# Antibody swaps against a Clostridium botulinum mobilization protein

The target is a mobilization protein from Clostridium botulinum, possibly a single domain of it.

Target sequence: MCTNLTKTCVFRVSEKEKKDINKKAESNNLKPSEYLRKKVLEPNMNTINDLLDLRELYIKENIDITFLNKVIADLLNLQK

Starting antibody Fv, with heavy (HC) and light (LC) chains each numbered sequentially: VH: EVKLVESGGDLVKPGGSLKLSCAASGFTFSSYNMSWVRQTPDKRLEWVATINADGDVKYYPDSVKGRFTISRDNAKNTLYLQIDSLKSEDTAIYFCARGQVGLEWDYWGQGTSVTVSS VL: DIVMTQSPATLSVTPGDRVSLSCRASQTILNDVHWYQQKSHESPRLLIKFATTLMSGIPSRFSGSGSGSDFTLSINSVEPEDVGVYYCQNSLYLPATFGGGTKLEIK

Predicted starting complex, target first:
């Protein structure tokens, strides 16, 4: 199934803010609209991904992940 | 050889209390998280408590929180479960289980039977 | 709480059959599922941890697959000694929860 983006959200920014958004989008290889959508809708994903990387290291080193899993689970529940 | 031996299961009345013990040998007990997992008569498995290696962090499901207390004595290589305010739904075989990195258990004891009946 | 749904409830097979046991979590649990075997009058035995990692001493005919919310335990050629109940278990979310089990029996 193809997911189409068919609706528009509009908001006003300063000229400086627009330049900052454009620079950040470019450094992530994203269009400004794609970048803004990602940051607004998925604000915790960078943190979750960093914690998942840490968890992989802990599993490899045989370190207890019970507390780390609780934090990851709580963050995943916030994304729902 | 890793060995876990539970004891202290009994027949008790509702509202009563029990203390279960698990004697551990064949591994460095103080380096492992330990848990209690129970199996009810219908063969369902239910996690009921976990304690970290040092003994200072404890986890329980809401179904037993406030009634069950997990503890350990690392000098005696023994895990404990204090069970208070017993209910008929606490009837089960209680297993002592050794944790891996998380809540997965590579060695289990034989279990000790707790029956709560009027 | 995460509900772990196992199917079928009972699986009757002939030795040598390839079998697959299903486990579904009520929401994504990453790869934090573990599989246990319990033979009659015995304690559970950990077969597979983290969806796919076979424990030392477990026969290679056992394997695990899946991620997210759908997981499978496979036995590529069932032996008579494999009779028992198989449980899956979530460890990402507290409380840790088990499925209701799949009973494997020989025809």
């Amino acid at each position: 199934m193809c997911t189409n983006l068919t609706k528009t959200c509009v908001f006003r920014v300063s000229e400086k803010e627009k330049k900052d958004i454009n620079k950040k989008a470019e450094s992530n290889n994203l269009k400004p609209s794609e970048y803004l959508r990602k940051k607004v809708l998925e604000p915790n994903m960078n943190t979750i991904n960093d914690l998942l990387d840490l968890r992989e290291l802990y599993i490899k080193e045989n370190i207890d992940i019970t507390f780390l899993n609780k934090v990851i689970a709580d963050l995943l529940n916030l994304q729902k | 050889e890793v060995k876990l031996v539970e004891s202290g299961g009994d027949l008790v009345k509702p509202g009563g209390s029990l203390k279960l013990s698990c004697a551990a040998s064949g591994f460095t007990f103080s380096s492992y998280n330990m848990s209690w997992v129970r199996q009810t008569p219908d063969k369902r498995l239910e996690w009921v408590a976990t304690i970290n290696a040092d003994g200072d962090v404890k986890y329980y499901p809401d179904s037993v929180k406030g009634r069950f207390t997990i503890s350990r004595d690392n000098a005696k290589n023994t895990l404990y479960l204090q069970i208070d305010s017993l209910k008929s739904e606490d009837t089960a075989i209680y297993f002592c289980a050794r944790g891996q990195v998380g809540l997965e258990w590579d060695y289990w004891g034989q279990g000790t039977s707790v029956t709560v009946s009027s | 709480d995460i509900v772990m749904t196992q199917s079928p409830a009972t699986l009757s097979v002939t030795p040598g059959d390839r079998v697959s046991l299903s486990c579904r979590a009520s929401q994504t649990i990453l790869n934090d599922v573990h599989w246990y075997q319990q033979k009659s009058h015995e304690s559970p035995r950990l077969l597979i941890k983290f969806a796919t990692t076979l424990m030392s001493g477990i026969p290679s005919r056992f394997s695990g697959s899946g991620s997210g919310s759908d997981f499978t335990l496979s036995i590529n050629s069932v032996e008579p000694e494999d009779v028992g109940v198989y449980y899956c278990q979530n460890s990402l979310y507290l409380p840790a929860t088990f499925g209701g089990g799949t009973k494997l029996e020989i025809k």

Every structure and change in binding described here is a prediction, not a measurement.

## LC Ile92 and Glu93

If the binder is given isoleucine in place of LC Leu92 and glutamate in place of LC Tyr93, it is predicted to bind far worse. These CDR-L3 residues originally rest against target Asn69 and Ala73, respectively. The candidate has no reliable pose, and the loss cannot be assigned to either swap.

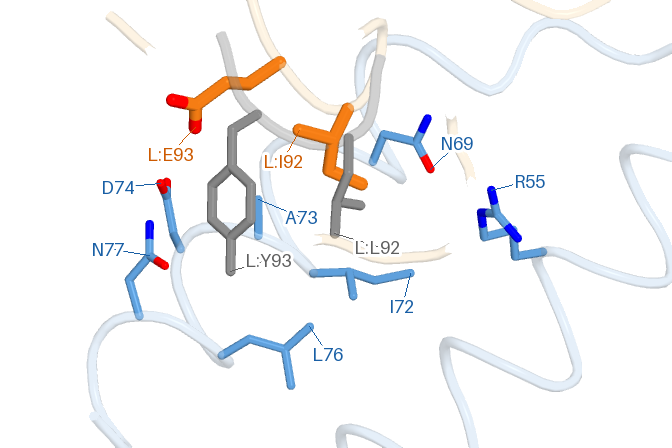
LC Ile92 and Glu93 near target Asn69, Ala73 and Asn77, with old side chains gray, new ones orange and target residues blue. Throughout, dashed lines are the polar contacts of just the one model drawn; the text goes by what most predictions agree on, which may be fewer bonds.

## LC Ile93

Isoleucine in place of LC Tyr93, alone, brings a predicted loss of affinity. No dependable pose emerges, but a shorter side chain that branches near the backbone may cover target Ala73 less well than the ring does.

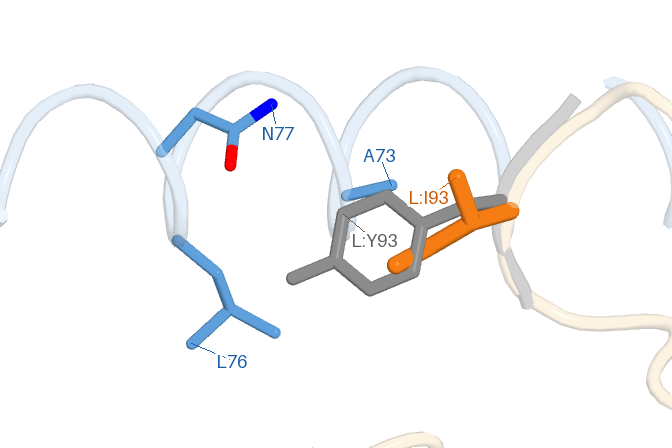
Isoleucine in place of LC Tyr93, beside target Ala73, Leu76 and Asn77.

## HC Lys33 with LC Asn32 and Leu93

Grafting on lysine in place of HC Asn33, asparagine in place of LC Asp32 and leucine in place of LC Tyr93 loosens the modelled grip. In the starting design, HC Asn33 in CDR-H1 hydrogen-bonds to target Asp64, while LC Asp32 in CDR-L1 forms a salt bridge with target Arg55 and a hydrogen bond with target Asn69. Neutral asparagine cannot keep that salt bridge. This is a plausible cost, though the pose is uncertain and the swaps come together.

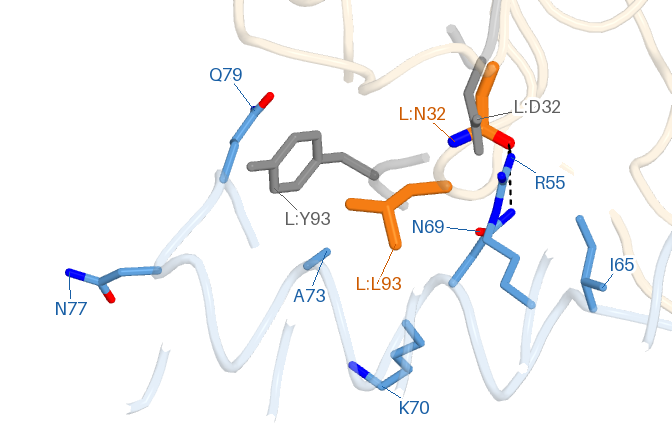
LC Asn32 and Leu93, shown with target Arg55, Asn69 and Ala73.

## LC Tyr27, Ile30 and Phe93

With tyrosine in place of LC Gln27, isoleucine in place of LC Leu30 and phenylalanine in place of LC Tyr93, the binder is expected to bind better. This becomes the best design so far.

In CDR-L1, LC Gln27 hydrogen-bonds to target Asn77 and Lys80; the tyrosine instead lies against target Leu76 and Lys80 and bonds to the Leu76 backbone. LC Ile30 settles against target Leu52 and Leu76, which the leucine only grazes. LC Phe93 reaches beyond target Ala73 to Leu76 and Asn77, and unchanged LC Leu92 picks up target Ile72. Better burial of the hydrophobic helix surface around target Leu76 probably explains the gain, with no swap individually credited.

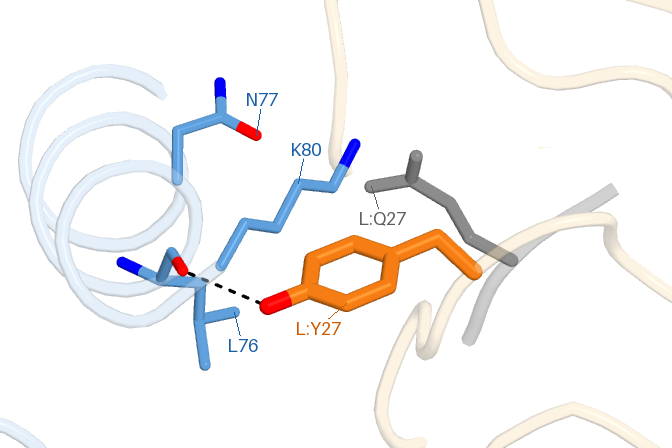
Tyrosine in place of LC Gln27, beside target Leu76, Asn77 and Lys80.

## LC Lys92

Lysine in place of LC Leu92 gives a large predicted drop in affinity. The leucine sits against target Asn69 and Ile72, and the candidate yields no trustworthy pose. A positive charge probably suits this partly hydrophobic site poorly, especially with target Arg55 nearby.

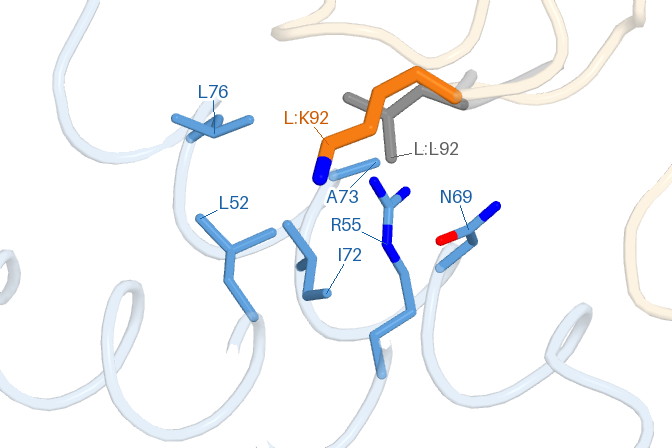
Lysine in place of LC Leu92, laid onto the earlier design's pose near target Arg55, Asn69 and Ile72.

## HC Asp52 and Ser59

Introducing aspartate in place of HC Asn52 and serine in place of HC Tyr59 leaves the computed grip about the same, and neither is kept. In CDR-H2, the asparagine only brushes target Asp64, while the tyrosine rests on target Thr66. Neither replacement holds a steady contact, and LC Leu92 loses target Ile72. These contacts appear to contribute little.

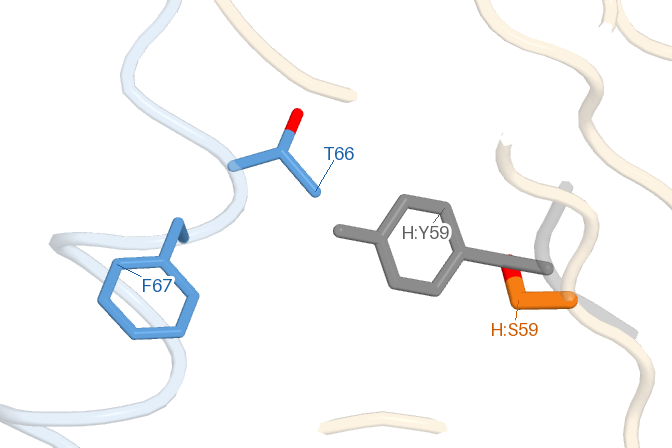
Serine in place of HC Tyr59, near target Thr66 and Phe67.

## HC Ile33

Given isoleucine in place of HC Asn33, the binder is predicted to bind better, and this candidate becomes the best design so far. The hydrogen bond to target Asp64 gives way to packing against the same loop residue. An exposed hydrogen bond competes with water and may be worth less than a close nonpolar fit, even beside an acidic side chain.

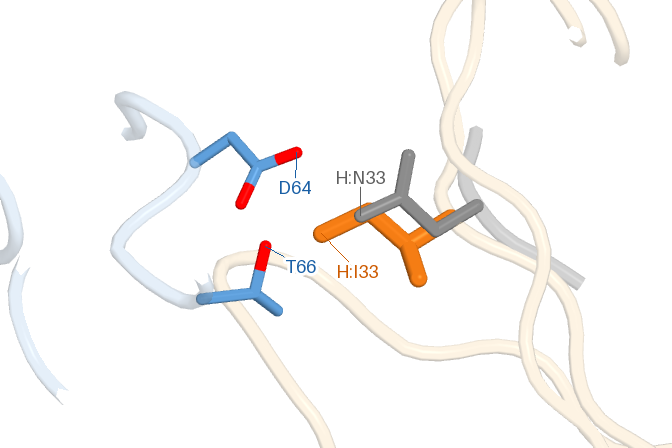
Isoleucine in place of HC Asn33, beside target Asp64 and Thr66.

## HC Ser99 and LC Gly91

Serine in place of HC Gly99 and glycine in place of LC Ser91 produce a predicted affinity gain, and both are carried forward. HC position 99, in CDR-H3, has no steady target contact before or after. LC position 91, in CDR-L3, goes from a backbone hydrogen bond with target Asn69 to a faint touch, and LC Leu92 loses target Ile72. The contacts do not explain the gain; altered loop shape is one possibility.

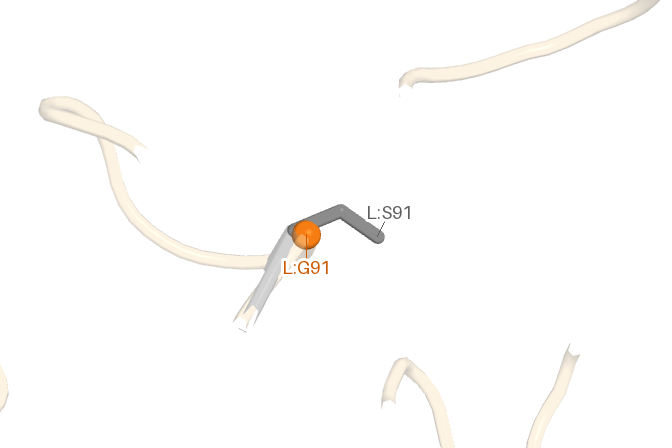
Glycine in place of LC Ser91, with no target residue close enough to be drawn.

## LC Tyr50, Ala91 and Trp93

Adding tyrosine in place of LC Phe50, alanine in place of LC Gly91 and tryptophan in place of LC Phe93 weakens the modelled grip. LC Tyr50, in CDR-L2, still meets target Ile59 and Ile65, LC Ala91 still skims target Asn69, and LC Trp93 still covers target Ala73, Leu76 and Asn77. Unchanged contacts leave the loss unexplained, although extra bulk might strain CDR-L3.

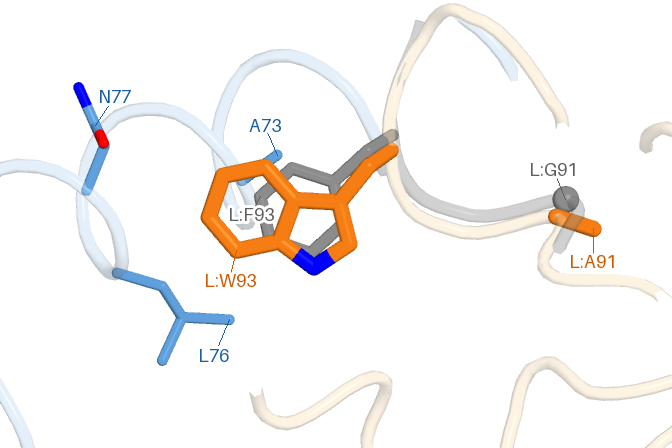
LC Trp93 and Ala91, shown with target Ala73, Leu76 and Asn77.

## HC His59 and LC Ile93

If histidine is put in place of HC Tyr59 and isoleucine in place of LC Phe93, binding is expected to worsen. The histidine lets go of target Thr66, and the isoleucine keeps target Ala73 but loses Leu76 and Asn77. The LC swap is the likelier cause, since isoleucine there also fares worse alone, whereas an earlier candidate tolerates losing the HC tyrosine.

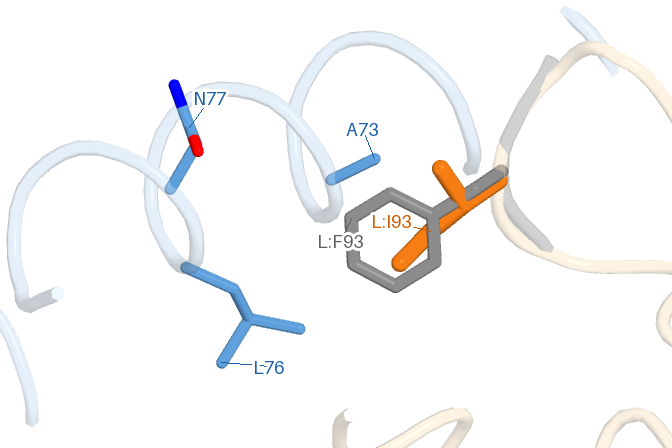
Isoleucine in place of LC Phe93, beside target Ala73, Leu76 and Asn77.

## LC Tyr50

Tyrosine in place of LC Phe50, by itself, leaves predicted affinity about level and is not kept. Either ring lies against target Ile59 and Ile65, so the hydroxyl seems to add little. This points to LC Ala91 or Trp93 as the source of the earlier loss with this tyrosine.

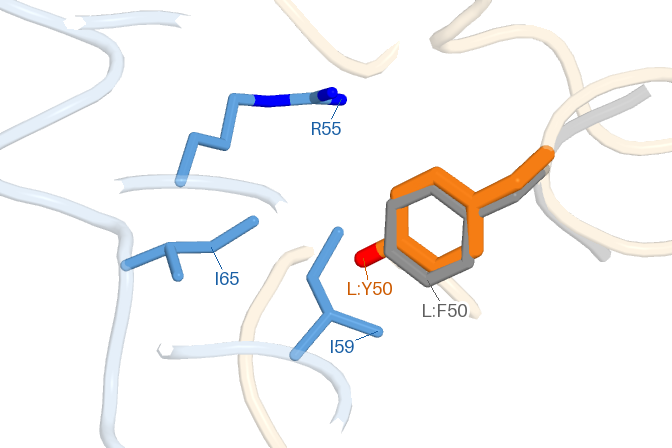
Tyrosine in place of LC Phe50, near target Arg55, Ile59 and Ile65.

## LC Ser92

Grafting serine in place of LC Leu92 onto the best design so far greatly loosens its computed grip. The small polar side chain scarcely reaches target Asn69. LC Ile30 gains contact with target Arg55, but LC Tyr27 and Thr28 both lose target Leu76, including the tyrosine's hydrogen bond. The leucine may therefore help position CDR-L1 as well as touch the target.

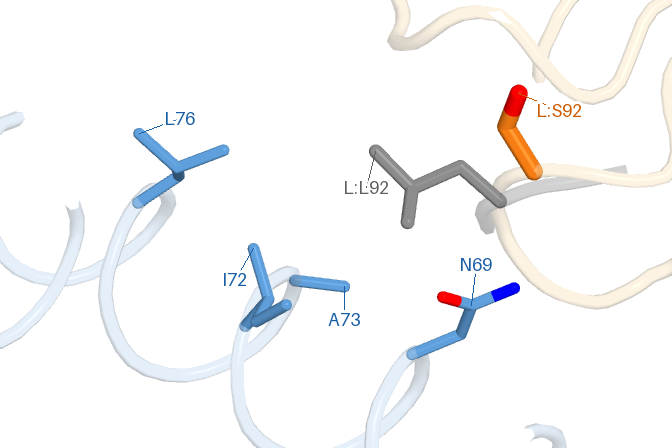
Serine in place of LC Leu92, near target Asn69, Ile72, Ala73 and Leu76.

## HC Gly99 with LC Leu30 and Tyr93

With glycine in place of HC Ser99, leucine in place of LC Ile30 and tyrosine in place of LC Phe93, the binder is predicted to bind worse. All are returns to starting residues. HC Gly99 makes no steady contact and LC Leu30 retains target Leu52 and Leu76, but LC Tyr93 holds only target Ala73. LC Thr28 also loses target Leu76, while HC Gln100 gains a hydrogen bond to target Asn62. Thinner coverage of target Leu76 may be responsible, though no swap is isolated.

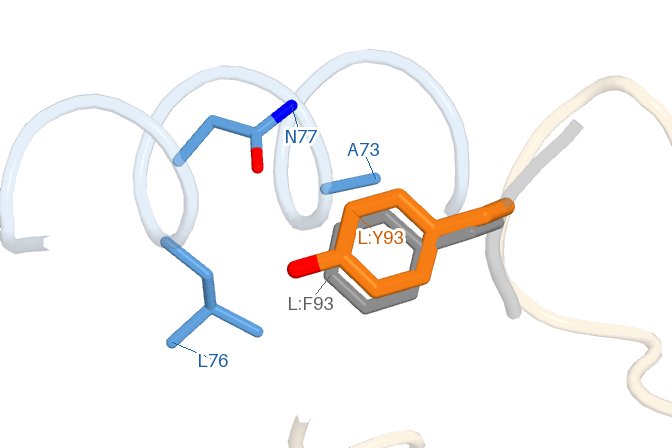
Tyrosine in place of LC Phe93, beside target Ala73, Leu76 and Asn77.

## HC Gly101 and LC Gln27

Glycine in place of HC Val101 and glutamine in place of LC Tyr27 bring a large predicted loss. In CDR-H3, the glycine keeps the backbone hydrogen bond to target Ile65 but lacks the valine's packing against target Asn62, Ile63 and Ile65. The glutamine bonds to target Asn77 and Lys80 but gives up Leu76. LC Gly91 gains a backbone bond to target Asn69. These hydrogen bonds apparently cannot make up for the lost packing, though each swap's share is unknown.

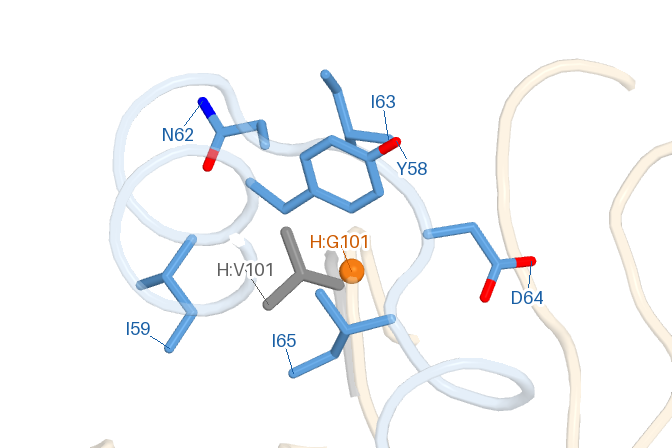
Glycine in place of HC Val101, beside target Asn62, Ile63 and Ile65.

## LC Glu93

Introducing glutamate in place of LC Phe93 leaves the modelled grip essentially unchanged, and phenylalanine stays. The glutamate loses target Leu76 but still rests on Ala73 and hydrogen-bonds to Asn77, while LC Gly91 gains a backbone bond to target Asn69. Polar contacts seem able to stand in for the ring here. That casts suspicion on LC Ile92 in the first candidate, although the surrounding residues differ.

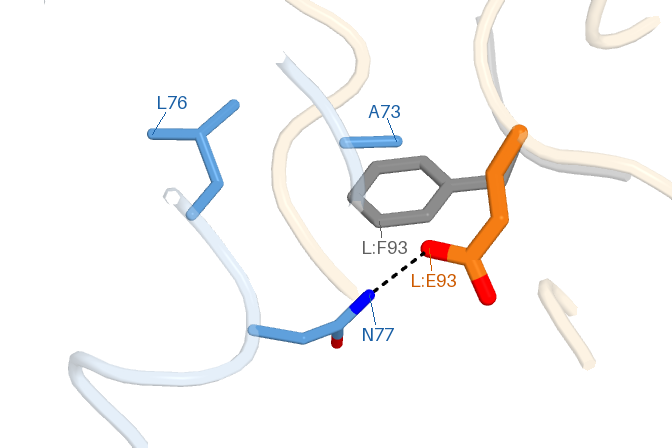
Glutamate in place of LC Phe93, beside target Ala73, Leu76 and Asn77.

## LC Phe92

If the binder carries phenylalanine in place of LC Leu92, it is expected to bind worse. The ring extends beyond target Asn69 to Ile72, Ala73 and Leu76, and LC Ile30 gains target Arg55. However, as with serine here, LC Tyr27 and Thr28 lose their hold on target Leu76. The larger side chain seems to win its contacts at CDR-L1's expense.

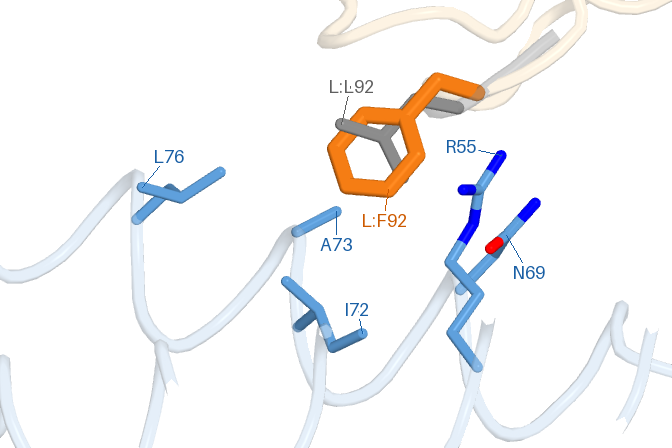
Phenylalanine in place of LC Leu92, near target Asn69, Ile72, Ala73 and Leu76.

## HC Pro102 and LC Leu50

Proline in place of HC Gly102 and leucine in place of LC Phe50 cause a steep fall in predicted affinity. The glycine lies lightly against target Ile65 and Thr66, and the phenylalanine covers target Ile59 and Ile65. Proline could distort CDR-H3 beside HC Val101, and leucine could underfill the ring's site. With no reliable pose, both remain conjecture.

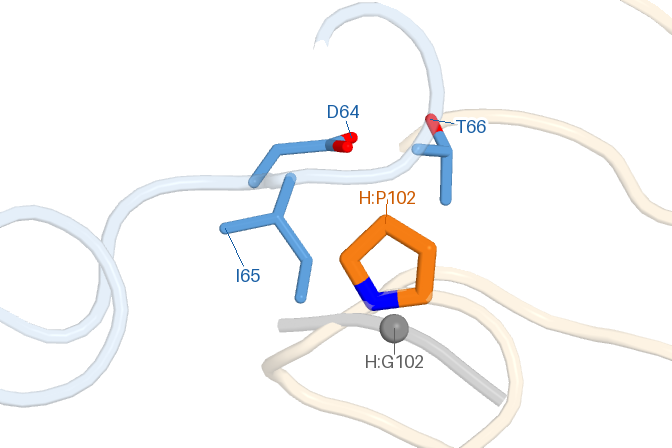
Proline in place of HC Gly102, laid onto the earlier design's pose near target Asp64, Ile65 and Thr66.

## The resulting design

The best design overall carries HC Ile33 and Ser99 with LC Tyr27, Ile30, Gly91 and Phe93. It is predicted to bind far better than the starting design, with a confidently modelled interface.

Final sequence: VH: EVKLVESGGDLVKPGGSLKLSCAASGFTFSSYIMSWVRQTPDKRLEWVATINADGDVKYYPDSVKGRFTISRDNAKNTLYLQIDSLKSEDTAIYFCARSQVGLEWDYWGQGTSVTVSS VL: DIVMTQSPATLSVTPGDRVSLSCRASYTIINDVHWYQQKSHESPRLLIKFATTLMSGIPSRFSGSGSGSDFTLSINSVEPEDVGVYYCQNGLFLPATFGGGTKLEIK

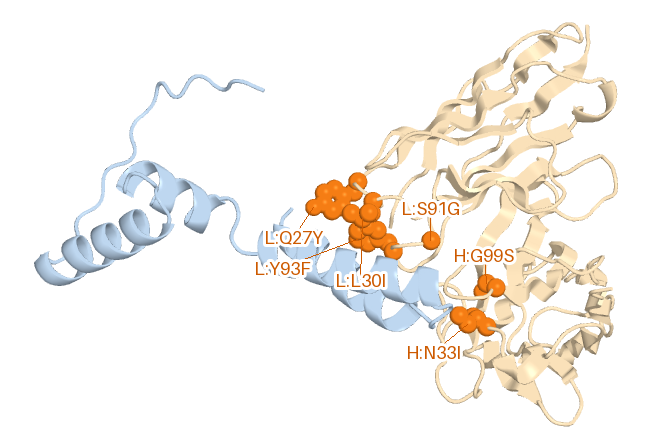
The whole final complex, with the target pale blue, the binder pale orange and side chains that differ from the start as orange spheres.

## What this target wants

The predictions favor close packing on two regions. The first is the target helix from Asn69 to Asn77, together with Leu52 and Lys80. LC Tyr27, Thr28, Ile30 and Phe93 converge there on target Leu76. LC position 93 does best engaging target Asn77 as well as Ala73, through phenylalanine or glutamate, although tryptophan shows that those contacts are no guarantee. LC position 92 is the most clearly demanding and favors leucine.

The second region is the target loop from Asn62 to Ile65, with nearby Ile59. Here the predictions favor isoleucine at HC 33, valine and its backbone hydrogen bond at HC 101, and either phenylalanine or tyrosine at LC 50. Between the regions, LC Asn31 and Asp32 supply polar partners for target Arg55 and seem worth retaining, though neither is tested alone. HC Ser99 and LC Gly91 are favored as a pair, while HC positions 52 and 59 appear more forgiving.

The predictions argue against lysine, serine or phenylalanine at LC 92, isoleucine at LC 93 and, less certainly, glycine at HC 101 or proline at HC 102. They also discourage gaining contacts for one residue by pulling CDR-L1 away from target Leu76.